Changes to a minibinder against a NarL/FixJ family response regulator

The target is a DNA-binding NarL/FixJ family response regulator from Methylobacterium brachiatum, possibly a single domain of it: MMGPATTGVPNLTAVEVAVLRRAVGGLAEKEIATELGLCRQSVGRHLRRIRNKAGITTLQSRRPLVLLARRLGLEPT

The starting design is a 74-residue minibinder: SRRARERFERISAALLPDILRMAARRPPGEIRAFVSQEFDRAVRDLDGEPSPETDRLRRRARNALVRRVERLLR

Folding the sequences together gives this model.
């Protein structure tokens, strides 16, 4: 069901959606970890998975994640 | 452990809005499996030593989340 990304269809897991929404809302990985009850390393792994699924190679900017969230119809948290 | 229980409760509360949105698009017969899978994915990488107590708390939290989602989507 949740295969490779297509426009308008989320292929992220629920935890990846939760992580993405907070990242685009401005939270750092440590803050995301605190809010979700995860460790920082787990949040980092989820962000890497999100980037891989979306083909994002830039790690220095939040802008590709913001654009991804908009494409998926997700609101920042 | 209190920390494990609190962590599972925090994860459940944080995921609930996204799980509800995603589950609402599925046939009712798939909801339990979907919610269970998504909870398990979220907790798979948690730090901490495995124990029978932690396993019981994880299963309890997962089942509670499933029941909550099923009730909210009826």
């Amino acid at each position: 069901m949740m295969g490779p990304a297509t426009t308008g269809v989320p292929n992220l897991t629920a935890v990846e959606v939760a992580v993405l929404r907070r990242a685009v809302g401005g939270l750092a990985e440590k803050e995301i970890a605190t809010e979700l009850g995860l460790c920082r390393q787990s949040v980092g792994r989820h962000l890497r998975r999100i980037r891989n699924k979306a083909g994002i190679t830039t790690l220095q900017s939040r802008r590709p994640l913001v654009l991804l969230a908009r494409r998926l119809g997700l609101e920042p948290t | 452990s209190r920390r494990a229980r609190e962590r599972f409760e925090r994860i459940s509360a944080a995921l609930l809005p996204d799980i509800l949105r995603m589950a609402a698009r599925r046939p009712p017969g798939e909801i339990r499996a979907f919610v269970s899978q998504e909870f398990d994915r979220a907790v798979r990488d948690l730090d901490g030593e495995p124990s029978p107590e932690t396993d019981r708390l994880r299963r309890r939290a997962r089942n509670a989340l499933v029941r909550r989602v099923e009730r909210l989507l009826r």

The site combines a small nonpolar patch with positively charged neighbours. Target A14, V15 and V17 lie on one helix, just after T13, while target L36, G37 and L38 run from the end of another helix into a loop. Target R21, R45 and R49 supply the charges. The binder meets this surface with its first two helices.

All structures and binding effects described here are predicted by computation, and none has been measured in the laboratory. Each step makes a change in the binder and compares the result with the parent, the best design up to that point.

1. M22Q changes a helix 1 methionine that rests against target A14. The change is predicted to be strongly deleterious, and the parent stays. The variant has no reliably modelled binding position. The methyl group of target A14 probably needs a nonpolar partner, and glutamine, though similar to methionine in length, ends in an amide that is costly to bury.

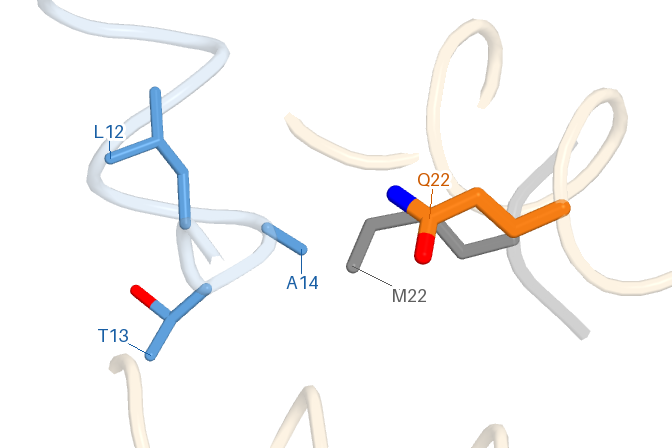
Binder M22Q with target L12, T13 and A14, showing the old side chain in gray, the new one in orange and the target residues in blue. Here and below, any dashes link polar atoms that lie close in one sampled model; only those that persist from model to model count as bonds in the text.

2. E38S shortens a helix 2 glutamate that lies against target T13 and A14 and hydrogen bonds to the backbone of the latter. This is predicted to be strongly deleterious and is not kept. No dependable complex emerges. Serine may be too short to reach the target backbone, removing an anchor that this parent seems to rely on.

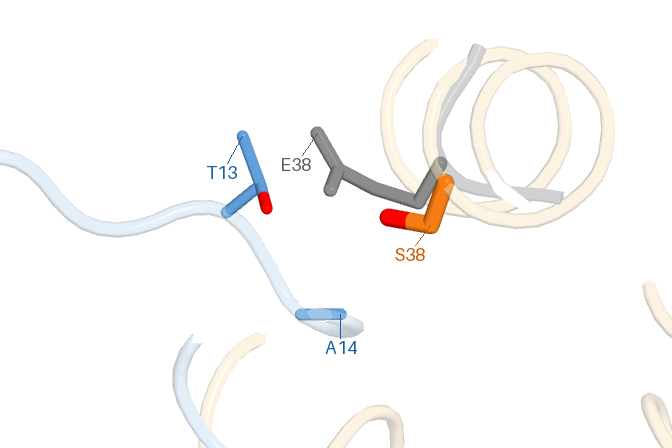
Binder E38S with target T13 and A14.

3. D18P replaces a helix 1 aspartate that touches target V17 and forms a salt bridge with target R21. The predicted effect is deleterious, so aspartate stays. Proline contacts target A14 and V17. Binder L15 also gains contact with target A14, while binder I11 loses target G37. The extra nonpolar contact apparently does not repay the lost salt bridge, and proline, lacking a backbone NH, may also strain the helix.

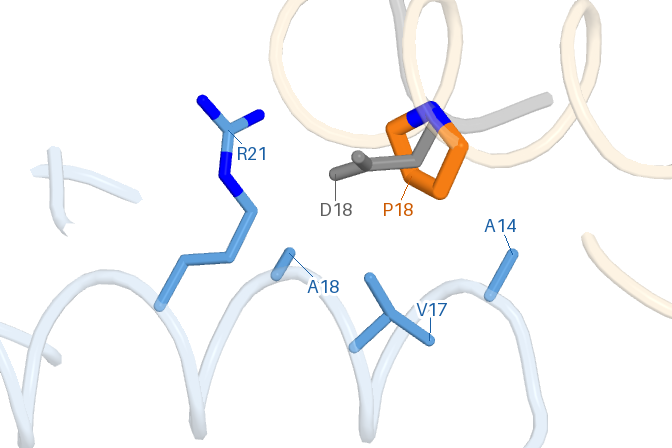
Binder D18P with target A14, V17, A18 and R21.

4. D45G removes a helix 2 side chain that lies along target R45 and forms salt bridges with target R45 and R49. It is predicted to be deleterious and is dropped. Glycine makes no consistent contact with the target. The likely cost is the lost charge pairing, perhaps together with glycine's tendency to loosen helices.

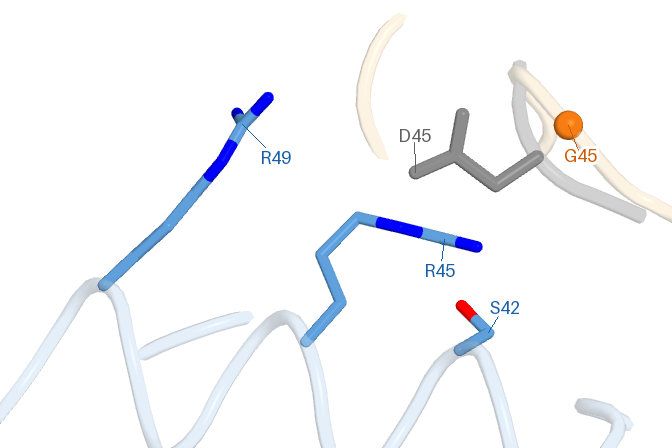
Binder D45G with target S42, R45 and R49.

5. D18W puts tryptophan in place of the aspartate that meets target V17 and R21. The prediction is strongly deleterious, leaving the parent unchanged. The binder can no longer be placed on the target with confidence. Like proline, tryptophan offers no negative charge to target R21, and its large ring may also crowd the target helix.

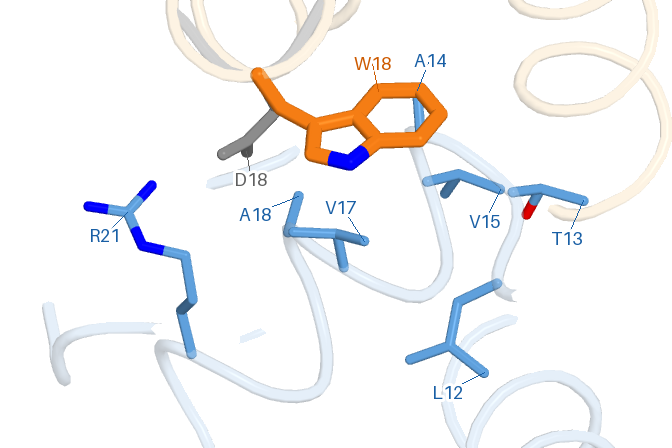
Binder D18W, overlaid on the parent's pose, with target L12, T13, A14, V15, V17, A18 and R21.

6. A42I enlarges a helix 2 alanine that sits against target V15. Isoleucine is predicted to be strongly deleterious here and is not retained. The modelled arrangement is too uncertain to show new contacts. Both side chains are nonpolar, so shape is the likelier problem: a branched residue may hold helix 2 away from a surface that alanine lets it approach closely.

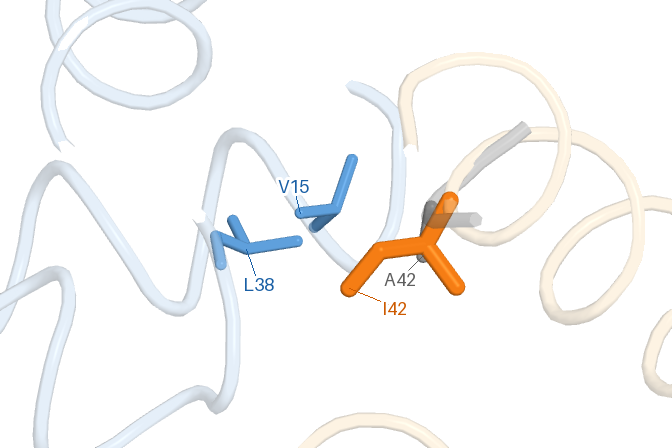
Binder A42I with target V15 and L38.

7. L15W changes the helix 1 leucine that also contacts target V15. The change is predicted to be strongly deleterious, and leucine stays. No well-defined binding position is found. Together with step 6, this suggests that the space around target V15 has little room for added bulk from either helix.

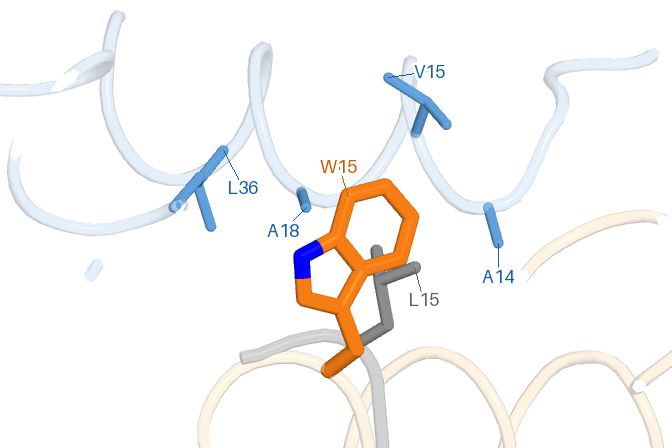
Binder L15W with target A14, V15, A18 and L36.

8. R10I replaces a helix 1 arginine that lies against target L36 and G37. It is predicted to be beneficial, and the variant becomes the parent. Isoleucine touches the same residues, so the contacts alone do not explain the gain. A compact nonpolar side chain may suit this uncharged spot better, and shedding a positive charge may help against an arginine-rich target.

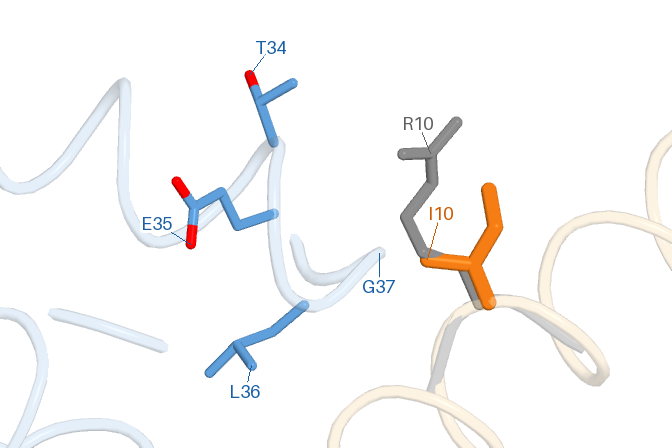
Binder R10I with target T34, E35, L36 and G37.

9. D18P, now on the R10I parent, replaces the aspartate that still touches target V17 and pairs with target R21. Here the predicted effect is strongly deleterious, and the change is discarded. Proline again contacts target A14 and V17 without a salt bridge, and binder A14 loses contact with target L36. As in step 3, a contact earlier in helix 1 is disturbed, which suggests that proline shifts the helix as well as removing the charge.

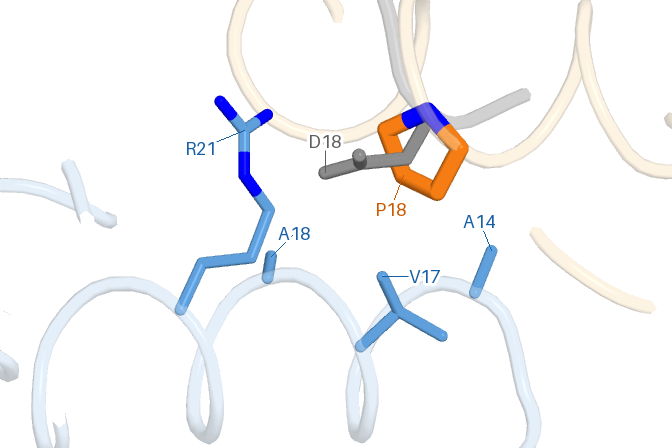
Binder D18P with target A14, V17, A18 and R21.

10. M22Q is made on the R10I parent, where the methionine still rests on target A14. It is again predicted to be strongly deleterious, and methionine stays. The complex cannot be modelled reliably. The same result in two backgrounds supports the inference that this position needs a nonpolar side chain.

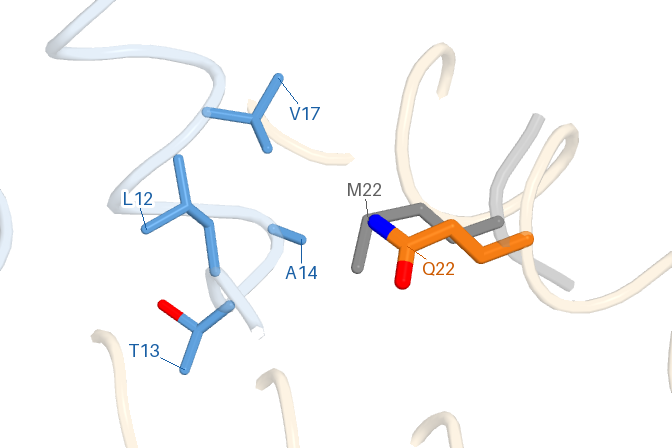
Binder M22Q with target L12, T13, A14 and V17.

11. D45G removes the helix 2 aspartate, which in this parent contacts and forms a salt bridge with target R45 alone. The prediction is strongly deleterious, so the parent stands. Unlike in step 4, the binder's placement as a whole becomes uncertain. Pairing with target R45 probably matters even without target R49, although glycine cannot separate the value of the charge from that of a stable helix.

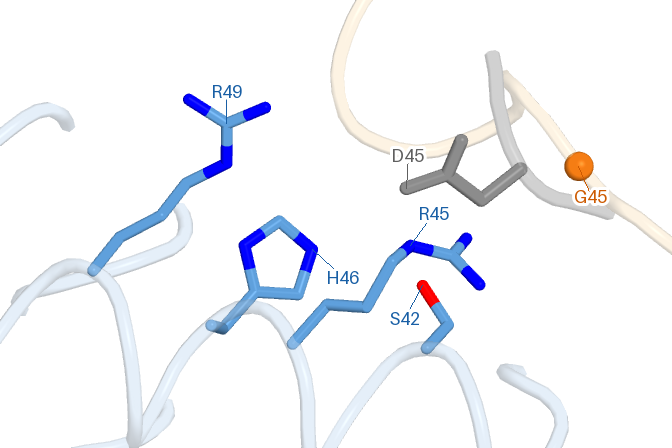
Binder D45G with target S42, R45, H46 and R49.

12. D47P changes an aspartate in the loop after helix 2, where it touches target C39. This is predicted to be strongly deleterious and is not carried forward. Proline still touches target C39, so the contacts leave the result unexplained. Its ring may restrict the loop to a less suitable shape, or the lost negative charge may matter.

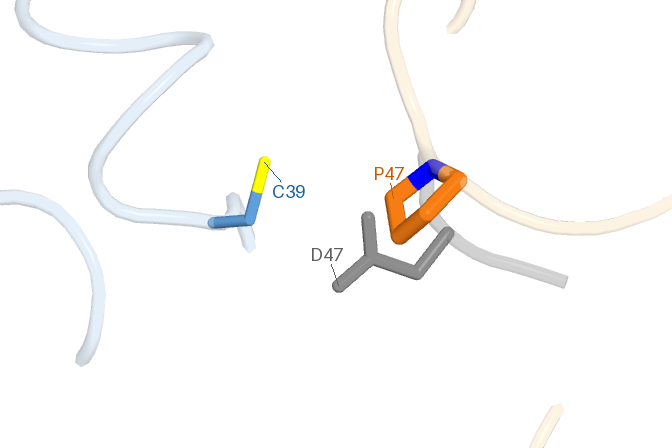
Binder D47P with target C39.

13. R41E reverses the charge of a helix 2 residue that leans on target T13. The reversal is predicted to be beneficial, making R10I/R41E the parent. Glutamate forms a salt bridge with target R49, while binder D47 loses contact with target C39. An acidic side chain probably suits this positively charged side of the site better than another arginine does.

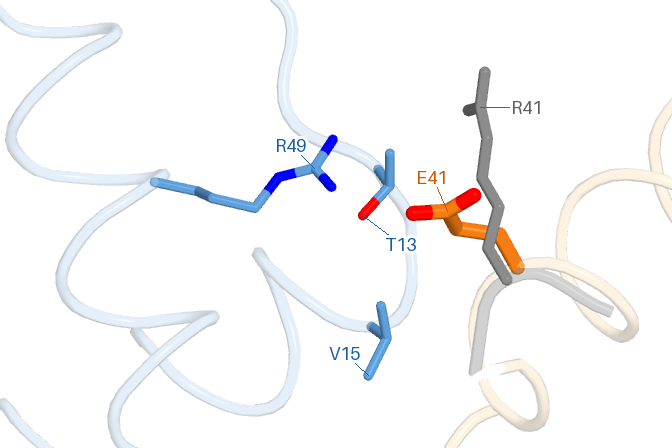
Binder R41E with target T13, V15 and R49.

14. D18T puts a small, neutral, polar residue in place of the aspartate that contacts target V17 and pairs with target R21. It is predicted to be strongly deleterious and is dropped. Threonine touches target A14 and V17, but the salt bridge to target R21 disappears, as does the one between binder E41 and target R49. Proline, tryptophan and threonine differ widely in shape, so their shared lack of negative charge is the simplest explanation.

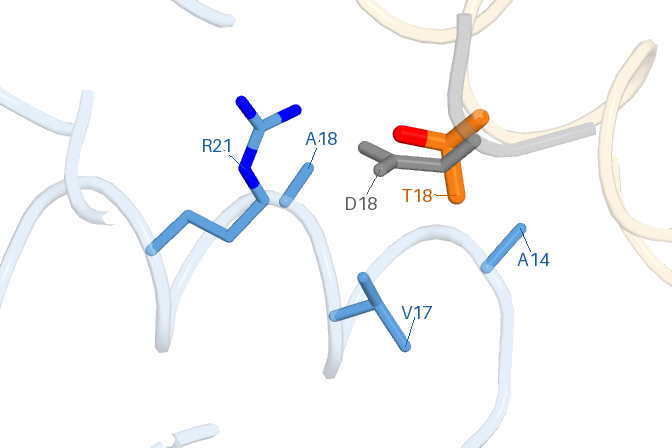
Binder D18T with target A14, V17, A18 and R21.

15. R21Y replaces a helix 1 arginine of the binder that only grazes target V17 and L74. The predicted effect is deleterious, and arginine stays. Tyrosine finds no lasting contact with the target, and such sparse contacts say little about the cause. Arginine may simply be better at supporting an exposed stretch of helix.

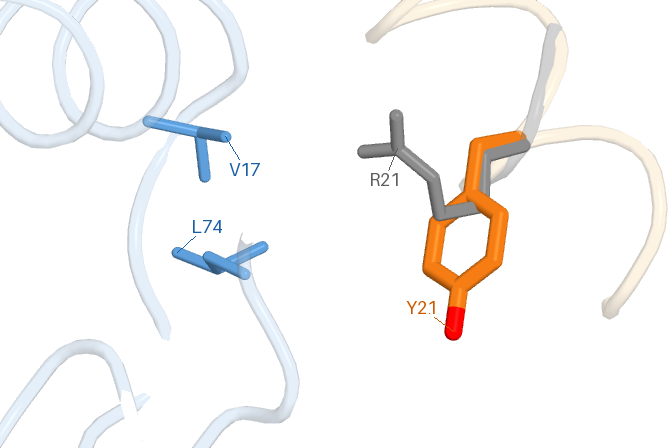
Binder R21Y with target V17 and L74.

16. E38S is made on the R10I/R41E parent, where the glutamate still lies against target T13 and A14 and hydrogen bonds to the latter's backbone. This time the change is predicted to be beneficial, and it is kept. Serine only brushes target A14 and V15, but contacts shift elsewhere. Binder R7 gains a hydrogen bond to the backbone of target G37, and binder D18 now nestles against target A18 and R21. Binder I10 loses target L36, binder I19 loses target A14, and binder E41 loses its salt bridge with target R49. The smaller side chain may let the binder settle into a different fit. The contrast with step 2 suggests that this depends on R10I, R41E or both, but no variant separates them.

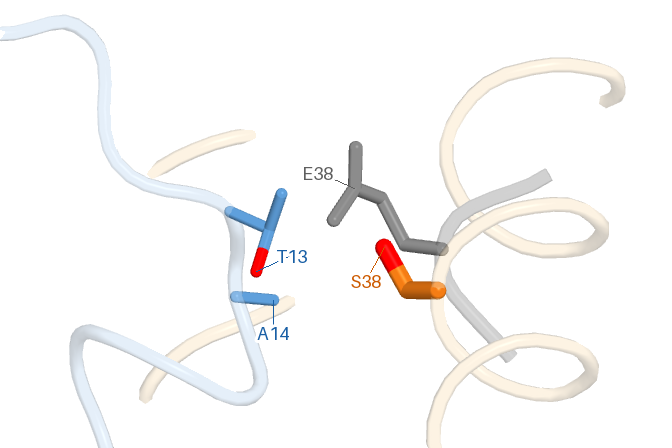
Binder E38S with target T13 and A14.

The best design overall carries R10I/E38S/R41E, a combination predicted to be strongly beneficial relative to the start: SRRARERFEIISAALLPDILRMAARRPPGEIRAFVSQSFDEAVRDLDGEPSPETDRLRRRARNALVRRVERLLR

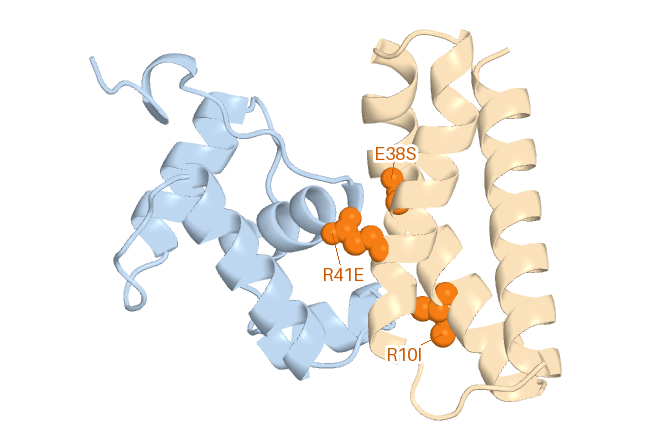
The whole final complex, with the target in pale blue, the binder in pale orange and the side chains that differ from the start as orange spheres.

The final interface is modelled with confidence, and the predictions favor a closely fitted nonpolar centre. Binder L15 meets target V15, and binder M22 covers target T13, A14 and V17. Alongside them, binder I11, A14 and L46 contact target G37, L36 and L38 respectively, while binder R7 hydrogen bonds to the backbone of target G37. Isoleucine is preferred to arginine at binder position 10, although it is not among the final design's steady contacts.

Around that centre, the predictions favor acidic side chains. Binder D18 pairs with target R21, and binder D45 with target R45. Glutamate is also preferred at binder position 41, though its role shifts: in the final model it hydrogen bonds to target T13 and touches target V15 and H46. Some like charges remain close, with binder E41 near target E16 and binder R21 near target R21. A small serine is favored at binder position 38, but this is seen only with R10I/R41E in place.

In the binder, the predictions argue against removing the charge at 18, glycine at 45, a polar amide at 22, added bulk at 15 or 42, proline at 18 or 47, and tyrosine at 21. They favor keeping the nonpolar centre and the salt bridges to target R21 and R45 intact while adjusting the positions around them.